Substitutions in a Small Binder for a CBS Domain-Containing Protein

Target, a CBS domain-containing protein from Gammaproteobacteria (possibly one domain of it): MKQFSLYDADRVDQLVRPAYFEQLSGDSSAMVVFTDFRVYEPLVIDGTTTAIETENMMKRSHVRLKLVIDSQGSFQGVIALDDLSNSEVIKKVAEGYNREELQVADMMRKRQDLKVFDFHELETMTVSDVLEVLRQYGHQHCLVVEREHHQIRGVISASDIARKLKMDISIQRPPKFAELYLSSLHR
Starting binder, 68 residues: NRRRLSPAFLRRARRRFAPIFGPDDDDFDLFIEIFSENYDYDDDDEDDILDQMYIFYFDALSAYRRLQ

This is the structural model for those sequences.
């Protein structure tokens, strides 16, 4: 009969981390910065939840995007923490809404107004391509859909990209930013 | 940008970017100045701002490398 025990942590003080693979670069496949909903559960919220409650939940849990669903579980749009900002709320109050009664559905970016990546096209893109699209789009998150199956496959976010860029430990002698800035002016 | 980056945030950012800038405070200060001129962060939370700083630096570095 096997017996199992717990042991004192004592002097065990080293955290093991995943092995780093290749350095992330602008030429890397966009798929490395894609959050696949077949792997990671999408964060959802009912559209009738109040904006105040939603902002509080998202701030406390460090969540910046939720997918808005109706009572049947059908996708209605997205709500980002930026959509719940004081400036956005003030706009709604100026339109006649009561601040305490604002709902996620009132504040969300509606499904029909969203621009999204196509999953199959994303498979052919690079990280640099994605960054350029996100910059032109002007939002910090963008959904990835498989259009032929009407399925939301995942999301690409500025936070996920930044997190992966921080794992780049091979920057040994970067140029001064002054030099980089001059290059950005040249196109 | 109408919002100024707080001293506490700038200390946090300096720590996060230390592997890139090292002790070169003048270059980091230039980076912050140029980022602030080119990015609208008035309603952004500090973690979002840091994420965008990384992306801004990465873009500049990528452009620089293509010209070399």
């Amino acid at each position: 009969m096997k017996q199992f025990s717990l042991y004192d942590a004592d002097r065990v003080d080293q955290l093991v981390r995943p092995a780093y693979f290749e350095q992330l670069s602008g030429d890397s496949s966009a798929m490395v910065v894609f959050t696949d909903f077949r792997v990671y559960e999408p964060l959802v919220i009912d559209g009738t939840t109040t904006a105040i409650e939603t902002e509080n939940m998202m701030k406390r849990s460090h969540v910046r995007l939720k997918l808005v669903i109706d009572s049947q579980g059908s996708f209605q749009g997205v709500i980002a923490l930026d959509d719940l900002s004081n400036s956005e709320v003030i706009k709604k109050v100026a339109e006649g809404y009561n601040r305490e009664e604002l709902q996620v559905a009132d504040m969300m970016r509606k499904r029909q107004d969203l621009k999204v990546f196509d999953f199959h096209e994303l498979e052919t893109m690079t990280v640099s391509d994605v960054l350029e699209v996100l910059r032109q789009y002007g939002h910090q998150h963008c959904l990835v859909v498989e259009r032929e199956h009407h399925q939301i496959r995942g999301v690409i976010s500025a936070s996920d990209i930044a997190r992966k860029l921080k794992m780049d430990i091979s920057i040994q002698r970067p140029p001064k930013f002054a030099e980089l800035y001059l290059s950005s002016l040249h196109r | 940008n109408r919002r100024r980056l707080s001293p506490a945030f700038l200390r946090r950012a300096r720590r996060r970017f230390a592997p890139i800038f090292g002790p070169d405070d003048d270059d980091f200060d230039l980076f912050i100045e140029i980022f602030s001129e080119n990015y609208d962060y008035d309603d952004d939370d500090e973690d979002d701002i840091l994420d965008q700083m990384y992306i801004f630096y990465f873009d500049a570095l990528s452009a620089y490398r293509r010209l070399q």

The target's site combines a nonpolar surface (Leu131, Ala158, Ala162, Phe177, Leu180, Tyr181) with basic residues (Arg64, Arg135, Lys166, Lys176) and a loop around Ser25 and Gly26. The binder covers it mostly with helix 3, helped by helices 1 and 2. Binder Phe21, Leu30, Phe31 and Ile34 meet target Phe177, while binder Asp24 pairs with target Lys176, and binder Asp47 and Asp48 with target Arg64. All structures and binding effects described here are computed predictions; none has been measured.

1. Trial 1 is Phe58Leu. I'd call Phe58Leu a predicted loser for binding the target, so Phe58 stays. This helix 3 residue of the binder sits against target Ser25, Gly26, Leu131 and Leu165. The replacement leucine has no reliably predicted position. A likely reason for the drop is that leucine lacks the broad, flat ring that phenylalanine offers this pocket.

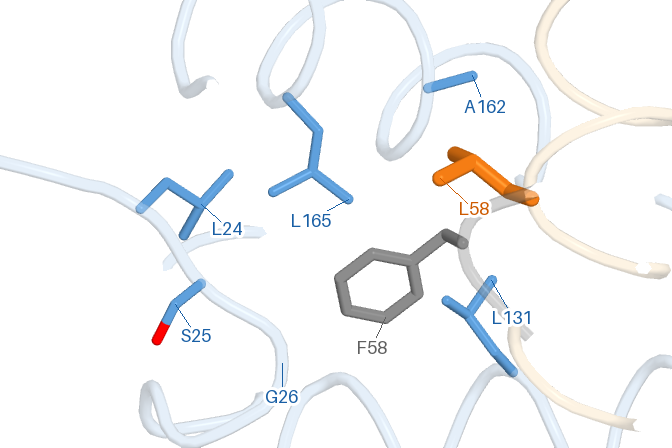
Phe58Leu, with the old side chain gray, the new one orange and target residues blue, among them Ser25, Gly26, Leu131 and Leu165. Each close-up shows one of several predicted models, with close polar atoms joined by dashes; the text goes by what most predictions agree on, which may be fewer bonds.

2. Trial 2 is Tyr57Trp. With Tyr57Trp in place, the binder is predicted to outperform the best design so far, and the substitution is carried forward. In helix 3, Tyr57 touches target Leu180; Trp57 keeps that contact and adds target Pro174. The larger aromatic surface probably helps, since tryptophan suits a nonpolar neighbor such as proline. Nearby, binder Tyr54 gains target Ile169 and binder Leu61 gains target Pro175.

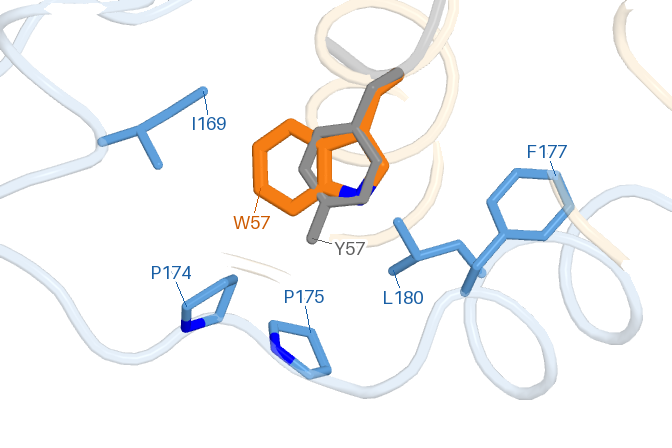
Tyr57Trp beside target Pro174 and Leu180.

3. Trial 3 is Asp51Pro + Phe58Tyr + Tyr64Trp. Log: mut=Asp51Pro + Phe58Tyr + Tyr64Trp vs ref=the best design so far -> predicted far worse. None is kept. All three lie in helix 3. Asp51 touches target Ser159 and Ala162, Phe58 fills its pocket near target Leu131, and Tyr64 meets target Pro175, Glu179, Leu180 and Ser183. None of the new side chains is placed with confidence. Proline tends to disrupt helices, which may contribute, but the trial cannot separate the three effects.

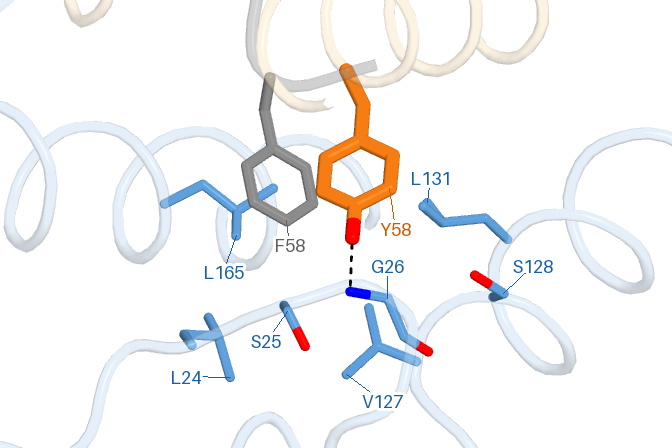
Phe58Tyr near target Ser25, Gly26, Val127, Leu131 and Leu165.

4. Trial 4 is Gln52Phe. What the Gln52Phe variant does to binding, relative to the best design so far, is reduce it, according to the prediction. Gln52 remains. This helix 3 residue makes only marginal contact with target Gln140 and Ala158, and the position of Phe52 is uncertain. One plausible cost is the loss of a polar side chain that could hydrogen-bond near target Gln140.

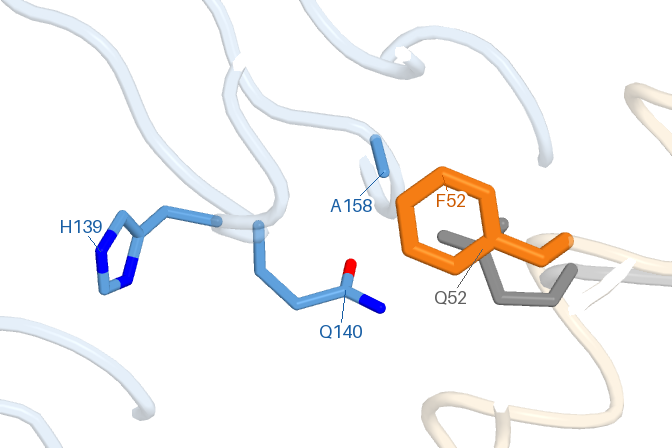
Gln52Phe near target Gln140 and Ala158.

5. Trial 5 is Ile34Val + Ala60Met. Ile34Val + Ala60Met is predicted to strengthen binding to the target, and both substitutions are carried forward. Val34, in helix 2, keeps the contacts of Ile34 with target Phe177 and Tyr181. In helix 3, Ala60 touches only target Leu180, whereas Met60 also reaches target Phe177, Tyr181 and Ser184. The longer nonpolar side chain is a reasonable source of the gain, though the two changes are not tested apart.

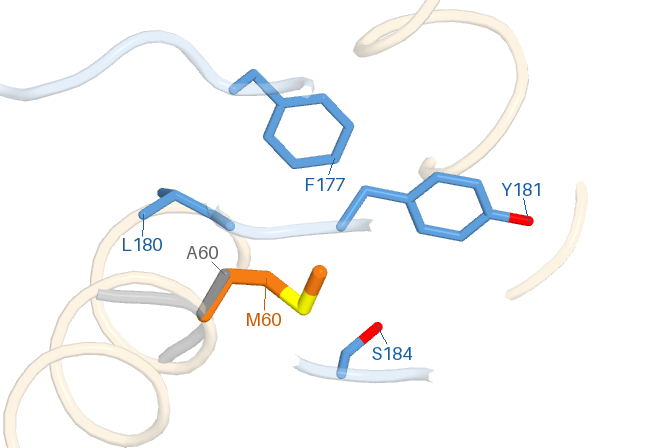
Ala60Met beside target Phe177, Leu180, Tyr181 and Ser184.

6. Trial 6 is Ile20His. I'd call Ile20His a heavy loser for binding the target, as predicted, and Ile20 is retained. Ile20, in helix 1, rests on target Ile169. His20 has no dependable modelled position. Histidine is more polar than isoleucine, so it is probably a poorer partner for a nonpolar residue like target Ile169.

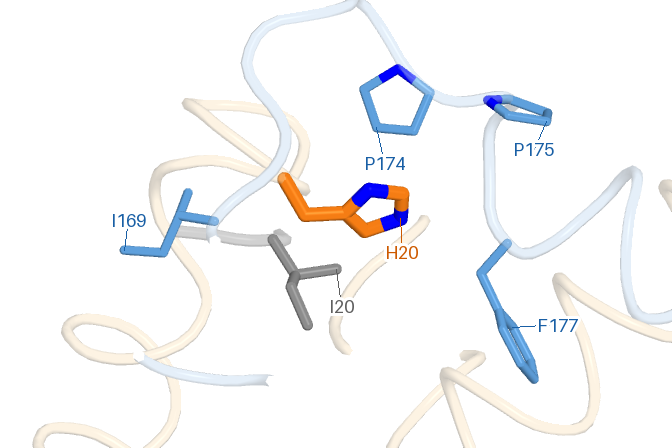
Ile20His near target Ile169, Pro174 and Phe177.

7. Trial 7 is Trp57Tyr, which restores the starting residue at this position. With Trp57Tyr in place, the binder is predicted to underperform the best design so far by a wide margin, so Trp57 stays. Tyr57 gives up target Pro174 but keeps Ile169 and gains Phe177 and Leu180, so a simple list of neighbors doesn't account for the drop. The smaller aromatic surface may matter. Binder Gln52 also loses its hydrogen bond to target Gln140.

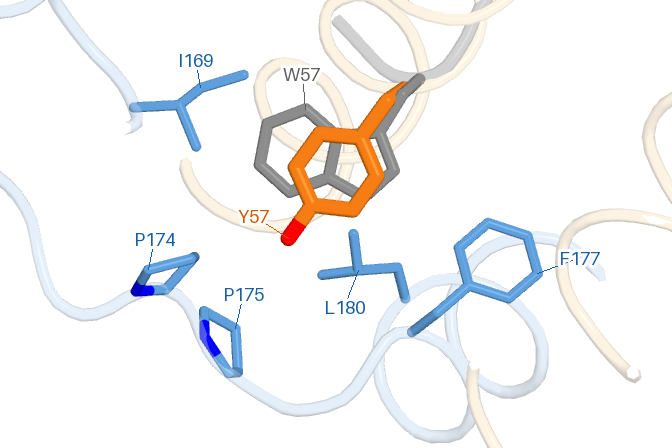
Trp57Tyr among target Ile169, Pro174, Phe177 and Leu180.

8. Trial 8 is Ile55Leu + Asp59Ser + Met60Ile. Log: mut=Ile55Leu + Asp59Ser + Met60Ile vs ref=the best design so far -> predicted far worse. All three are dropped. In helix 3, Ile55 meets target Leu131, Ala158 and Ile161, Asp59 forms a salt bridge with target Arg135, and Met60 touches target Phe177, Leu180, Tyr181 and Ser184. The replacements are all placed without confidence. Isoleucine is shorter than methionine and may cover less of that last group, but the shares of the three changes remain unknown.

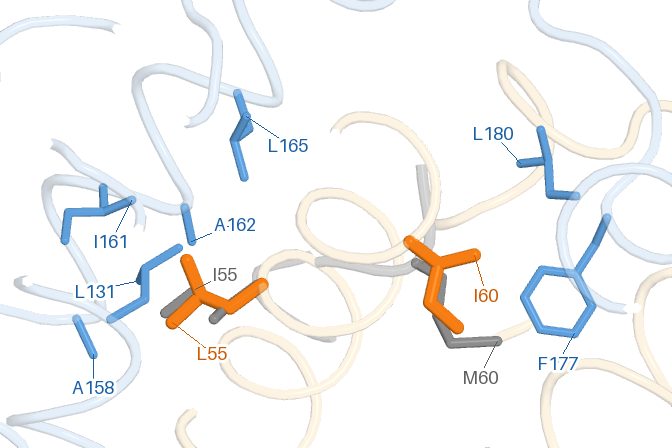
Ile55Leu and Met60Ile near target Leu131, Ala158, Ile161, Phe177 and Leu180.

9. Trial 9 is Ile20Leu + Asp43His. What the Ile20Leu + Asp43His variant does to binding, relative to the best design so far, is reduce it, by prediction. Neither change is kept. Leu20 holds on to target Ile169 and even adds Pro174, and binder Leu67 gains target Ser183. In a loop, Asp43 makes only slight contact with target Asp82 and Ser87; His43 retains just the slight contact with Asp82. These contacts don't explain the decline.

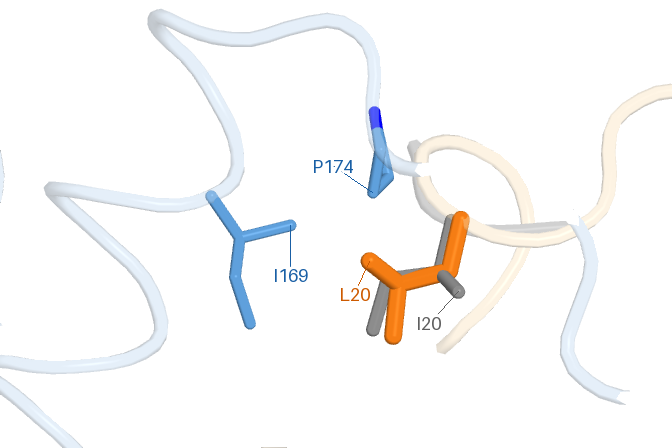
Ile20Leu beside target Ile169 and Pro174.

10. Trial 10 is Asp44Leu. Asp44Leu is predicted to leave binding to the target about unchanged, and the design keeps Asp44. This loop aspartate lies near target Asp82, a pairing of like charges. Leu44 removes that and touches target Gln140 instead. Elsewhere, binder Arg66 gains a hydrogen bond to target Ser128, and binder Leu67 gains contact with target Arg187. Why these apparent gains bring no overall benefit is not clear from the contacts.

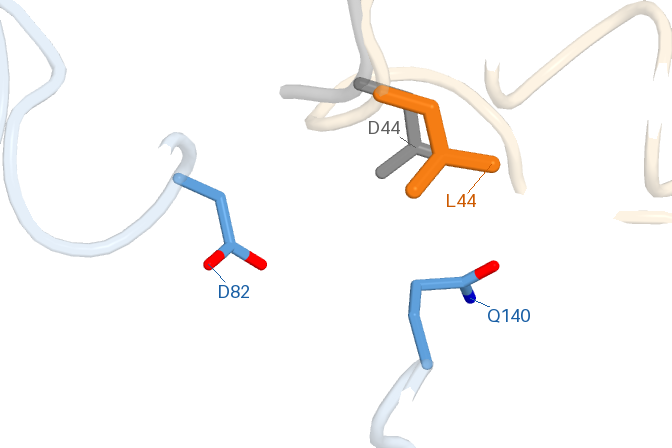
Asp44Leu near target Asp82 and Gln140.

11. Trial 11 is Leu30Met + Asp59Trp. I'd call Leu30Met + Asp59Trp a strong loser for binding the target, on the computed evidence, and neither is adopted. Met30, in helix 2, touches the same target residues as Leu30: Phe177, Ala178 and Tyr181. In helix 3, Trp59 replaces the salt bridge between Asp59 and target Arg135 with contact against Arg135 and a hydrogen bond to target Glu132. The contacts don't show which change is responsible, or why the drop is so large.

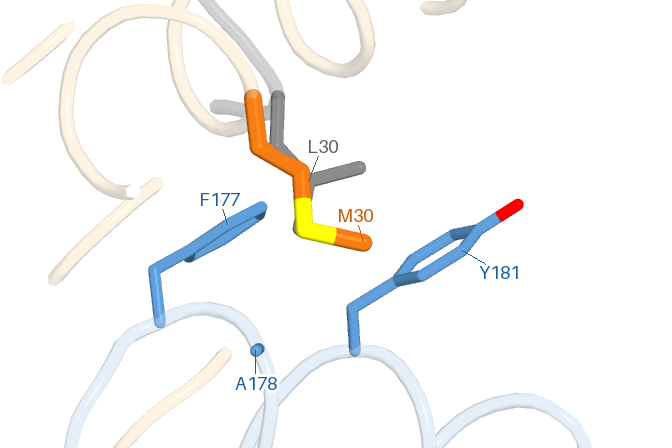
Leu30Met beside target Phe177, Ala178 and Tyr181.

12. Trial 12 is Ile20Ala + Phe58Tyr + Leu61Phe. With Ile20Ala + Phe58Tyr + Leu61Phe in place, the binder is predicted to underperform the best design so far, and all three are left out. Ala20 makes only faint contact with target Ile169 and Pro174. Tyr58 keeps target Ser25 and Leu165 but loses Gly26, Val127 and Leu131. Phe61 retains target Pro175 and Leu180 and adds Gln172 and Pro174. Alanine's small size may weaken the first contact, though no single change can be blamed.

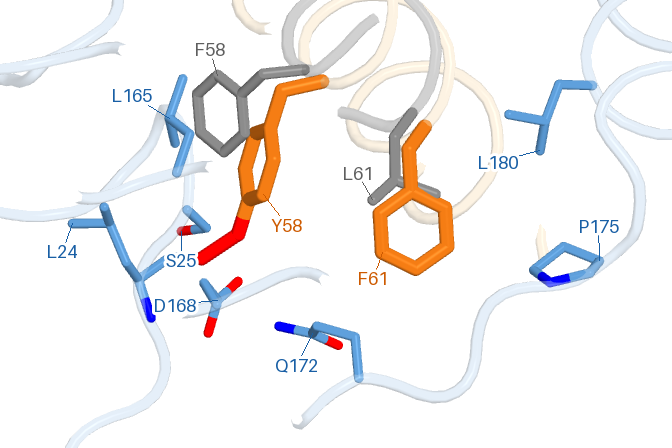
Phe58Tyr and Leu61Phe near target Ser25, Leu165, Gln172, Pro175 and Leu180.

13. Trial 13 is Asp51Phe. Log: mut=Asp51Phe vs ref=the best design so far -> predicted far worse. Asp51 stays. In helix 3 it forms a salt bridge with target Arg64 and touches target Ser159 and Ala162. Phe51 cannot be placed reliably. Phenylalanine is bulky and carries no charge to pair with arginine, which probably makes it a poor substitute.

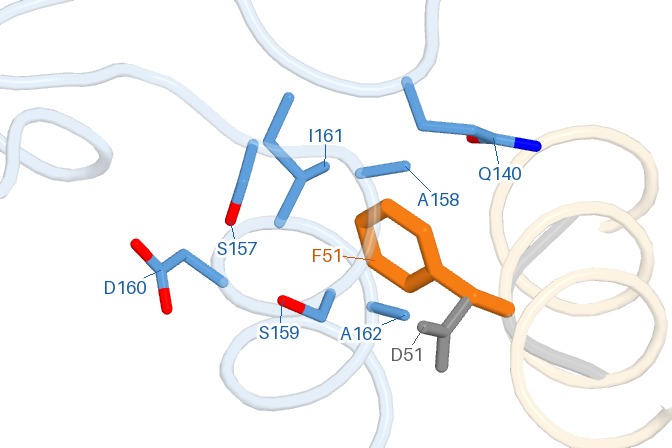
Asp51Phe, laid onto the earlier design's pose, near target Ala158, Ser159 and Ala162.

14. Trial 14 is Asp59Met + Ser62Glu + Leu67Gln. What the Asp59Met + Ser62Glu + Leu67Gln variant does to binding, relative to the best design so far, is improve it, in the prediction. All three, in helix 3, are carried forward. Met59 exchanges the salt bridge with target Arg135 for contact with target Leu131. Glu62 touches target Ser25 and Gly26 and hydrogen-bonds to the Gly26 backbone, where Ser62 has only a weak contact. Gln67 hydrogen-bonds to target Ser183, which Leu67 merely grazes. The new polar contacts may help, but the gain belongs to the set.

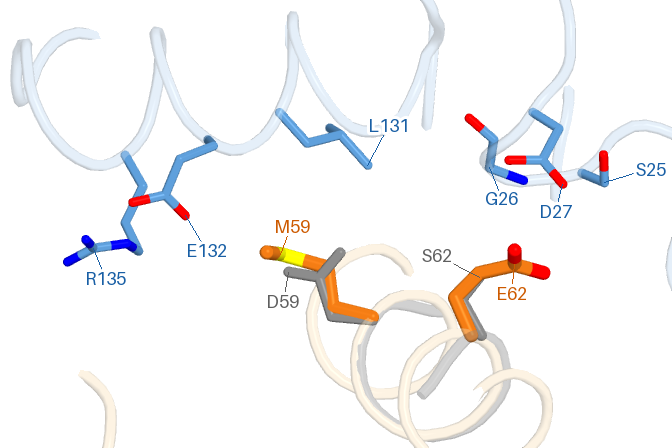
Ser62Glu and Asp59Met near target Ser25, Gly26, Leu131 and Arg135.

15. Trial 15 is Asp40Asn + Leu61Tyr + Glu62Asp. Asp40Asn + Leu61Tyr + Glu62Asp is predicted to strengthen binding to the target, and all three are carried forward. Position 40, in a loop, has no lasting target contact before or after. Tyr61 keeps target Leu180 and adds Pro175, while Asp62 keeps the hydrogen bond to the Gly26 backbone but not the packing on Ser25 and Gly26. Binder Trp57 also regains target Leu180. Tyrosine's aromatic ring may favor the proline contact, though the trial does not isolate it.

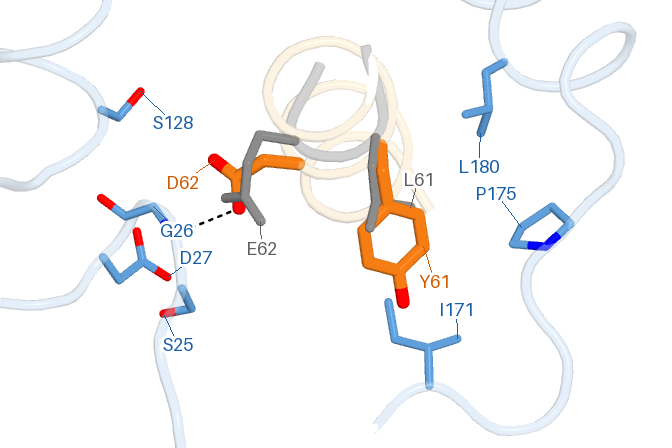
Leu61Tyr and Glu62Asp near target Ser25, Gly26, Pro175 and Leu180.

16. Trial 16 is Asp26Glu + Gln52Phe + Tyr54Trp. I'd call Asp26Glu + Gln52Phe + Tyr54Trp a severe loser for binding the target, as modelled, and none is kept. Position 26, in helix 2, has no steady target contact either way. Phe52 trades a hydrogen bond to target Gln140 for contact with Ala158. Trp54 keeps target Lys166 and adds Ile169. Binder Tyr39 also loses its hydrogen bond to Gln140, although Asp51 gains one. Losing polar contacts at Gln140 may contribute, but the three changes remain entangled.

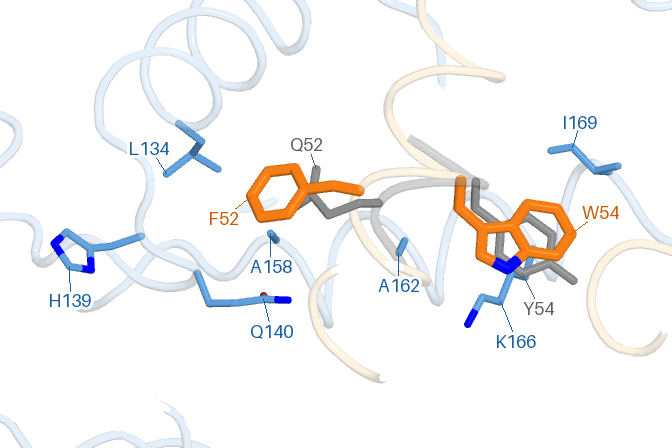
Tyr54Trp and Gln52Phe near target Gln140, Ala158, Lys166 and Ile169.

The best design overall is the one from trial 15, predicted to bind far better than the start. It carries Ile34Val, Asp40Asn, Tyr57Trp, Asp59Met, Ala60Met, Leu61Tyr, Ser62Asp and Leu67Gln.

Final binder: NRRRLSPAFLRRARRRFAPIFGPDDDDFDLFIEVFSENYNYDDDDEDDILDQMYIFWFMMYDAYRRQQ

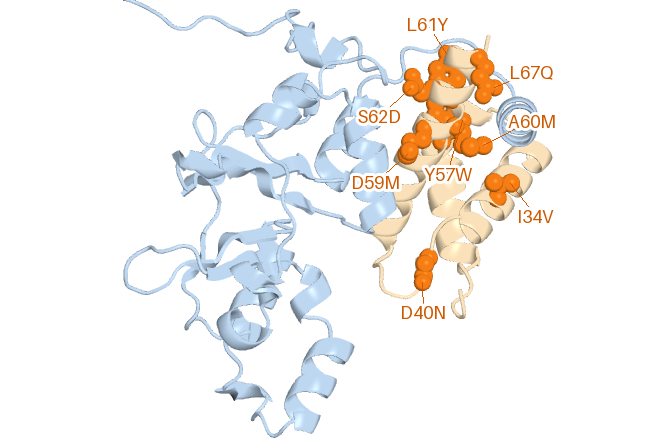
The whole final complex, with the target pale blue, the binder pale orange and the changed side chains as orange spheres.

What does this target want from a binder? The predictions favor a helix 3 rich in aromatic and long nonpolar side chains. The clearest case is position 57, where tryptophan is favored over tyrosine in both directions tested. Phenylalanine is favored at 58: leucine alone is worse, and tyrosine appears only in losing combinations. Methionine at 60 and tyrosine at 61 look useful beside target Leu180, but both arrive with other changes. In helix 1, isoleucine at 20 is the safest choice; histidine alone is far worse, while leucine and alanine are tested only in company.

Polar positions matter too. The predictions favor aspartate at 51, near target Arg64 and Lys166, and glutamine at 52, near target Gln140; phenylalanine alone hurts at either. An acidic residue at 62 for the Gly26 backbone and glutamine at 67 for target Ser183 are promising, but unproven individually. Position 59 tolerates methionine within a winning set, so its salt bridge with target Arg135 does not seem indispensable. Position 44 appears permissive, at least toward leucine.

What to avoid, then, is bulky nonpolar side chains at 51 and 52, a polar histidine at 20, and trimming the aromatic surface at 57 or 58. Added contacts alone are no guarantee: several variants gain neighbors without any predicted gain in binding.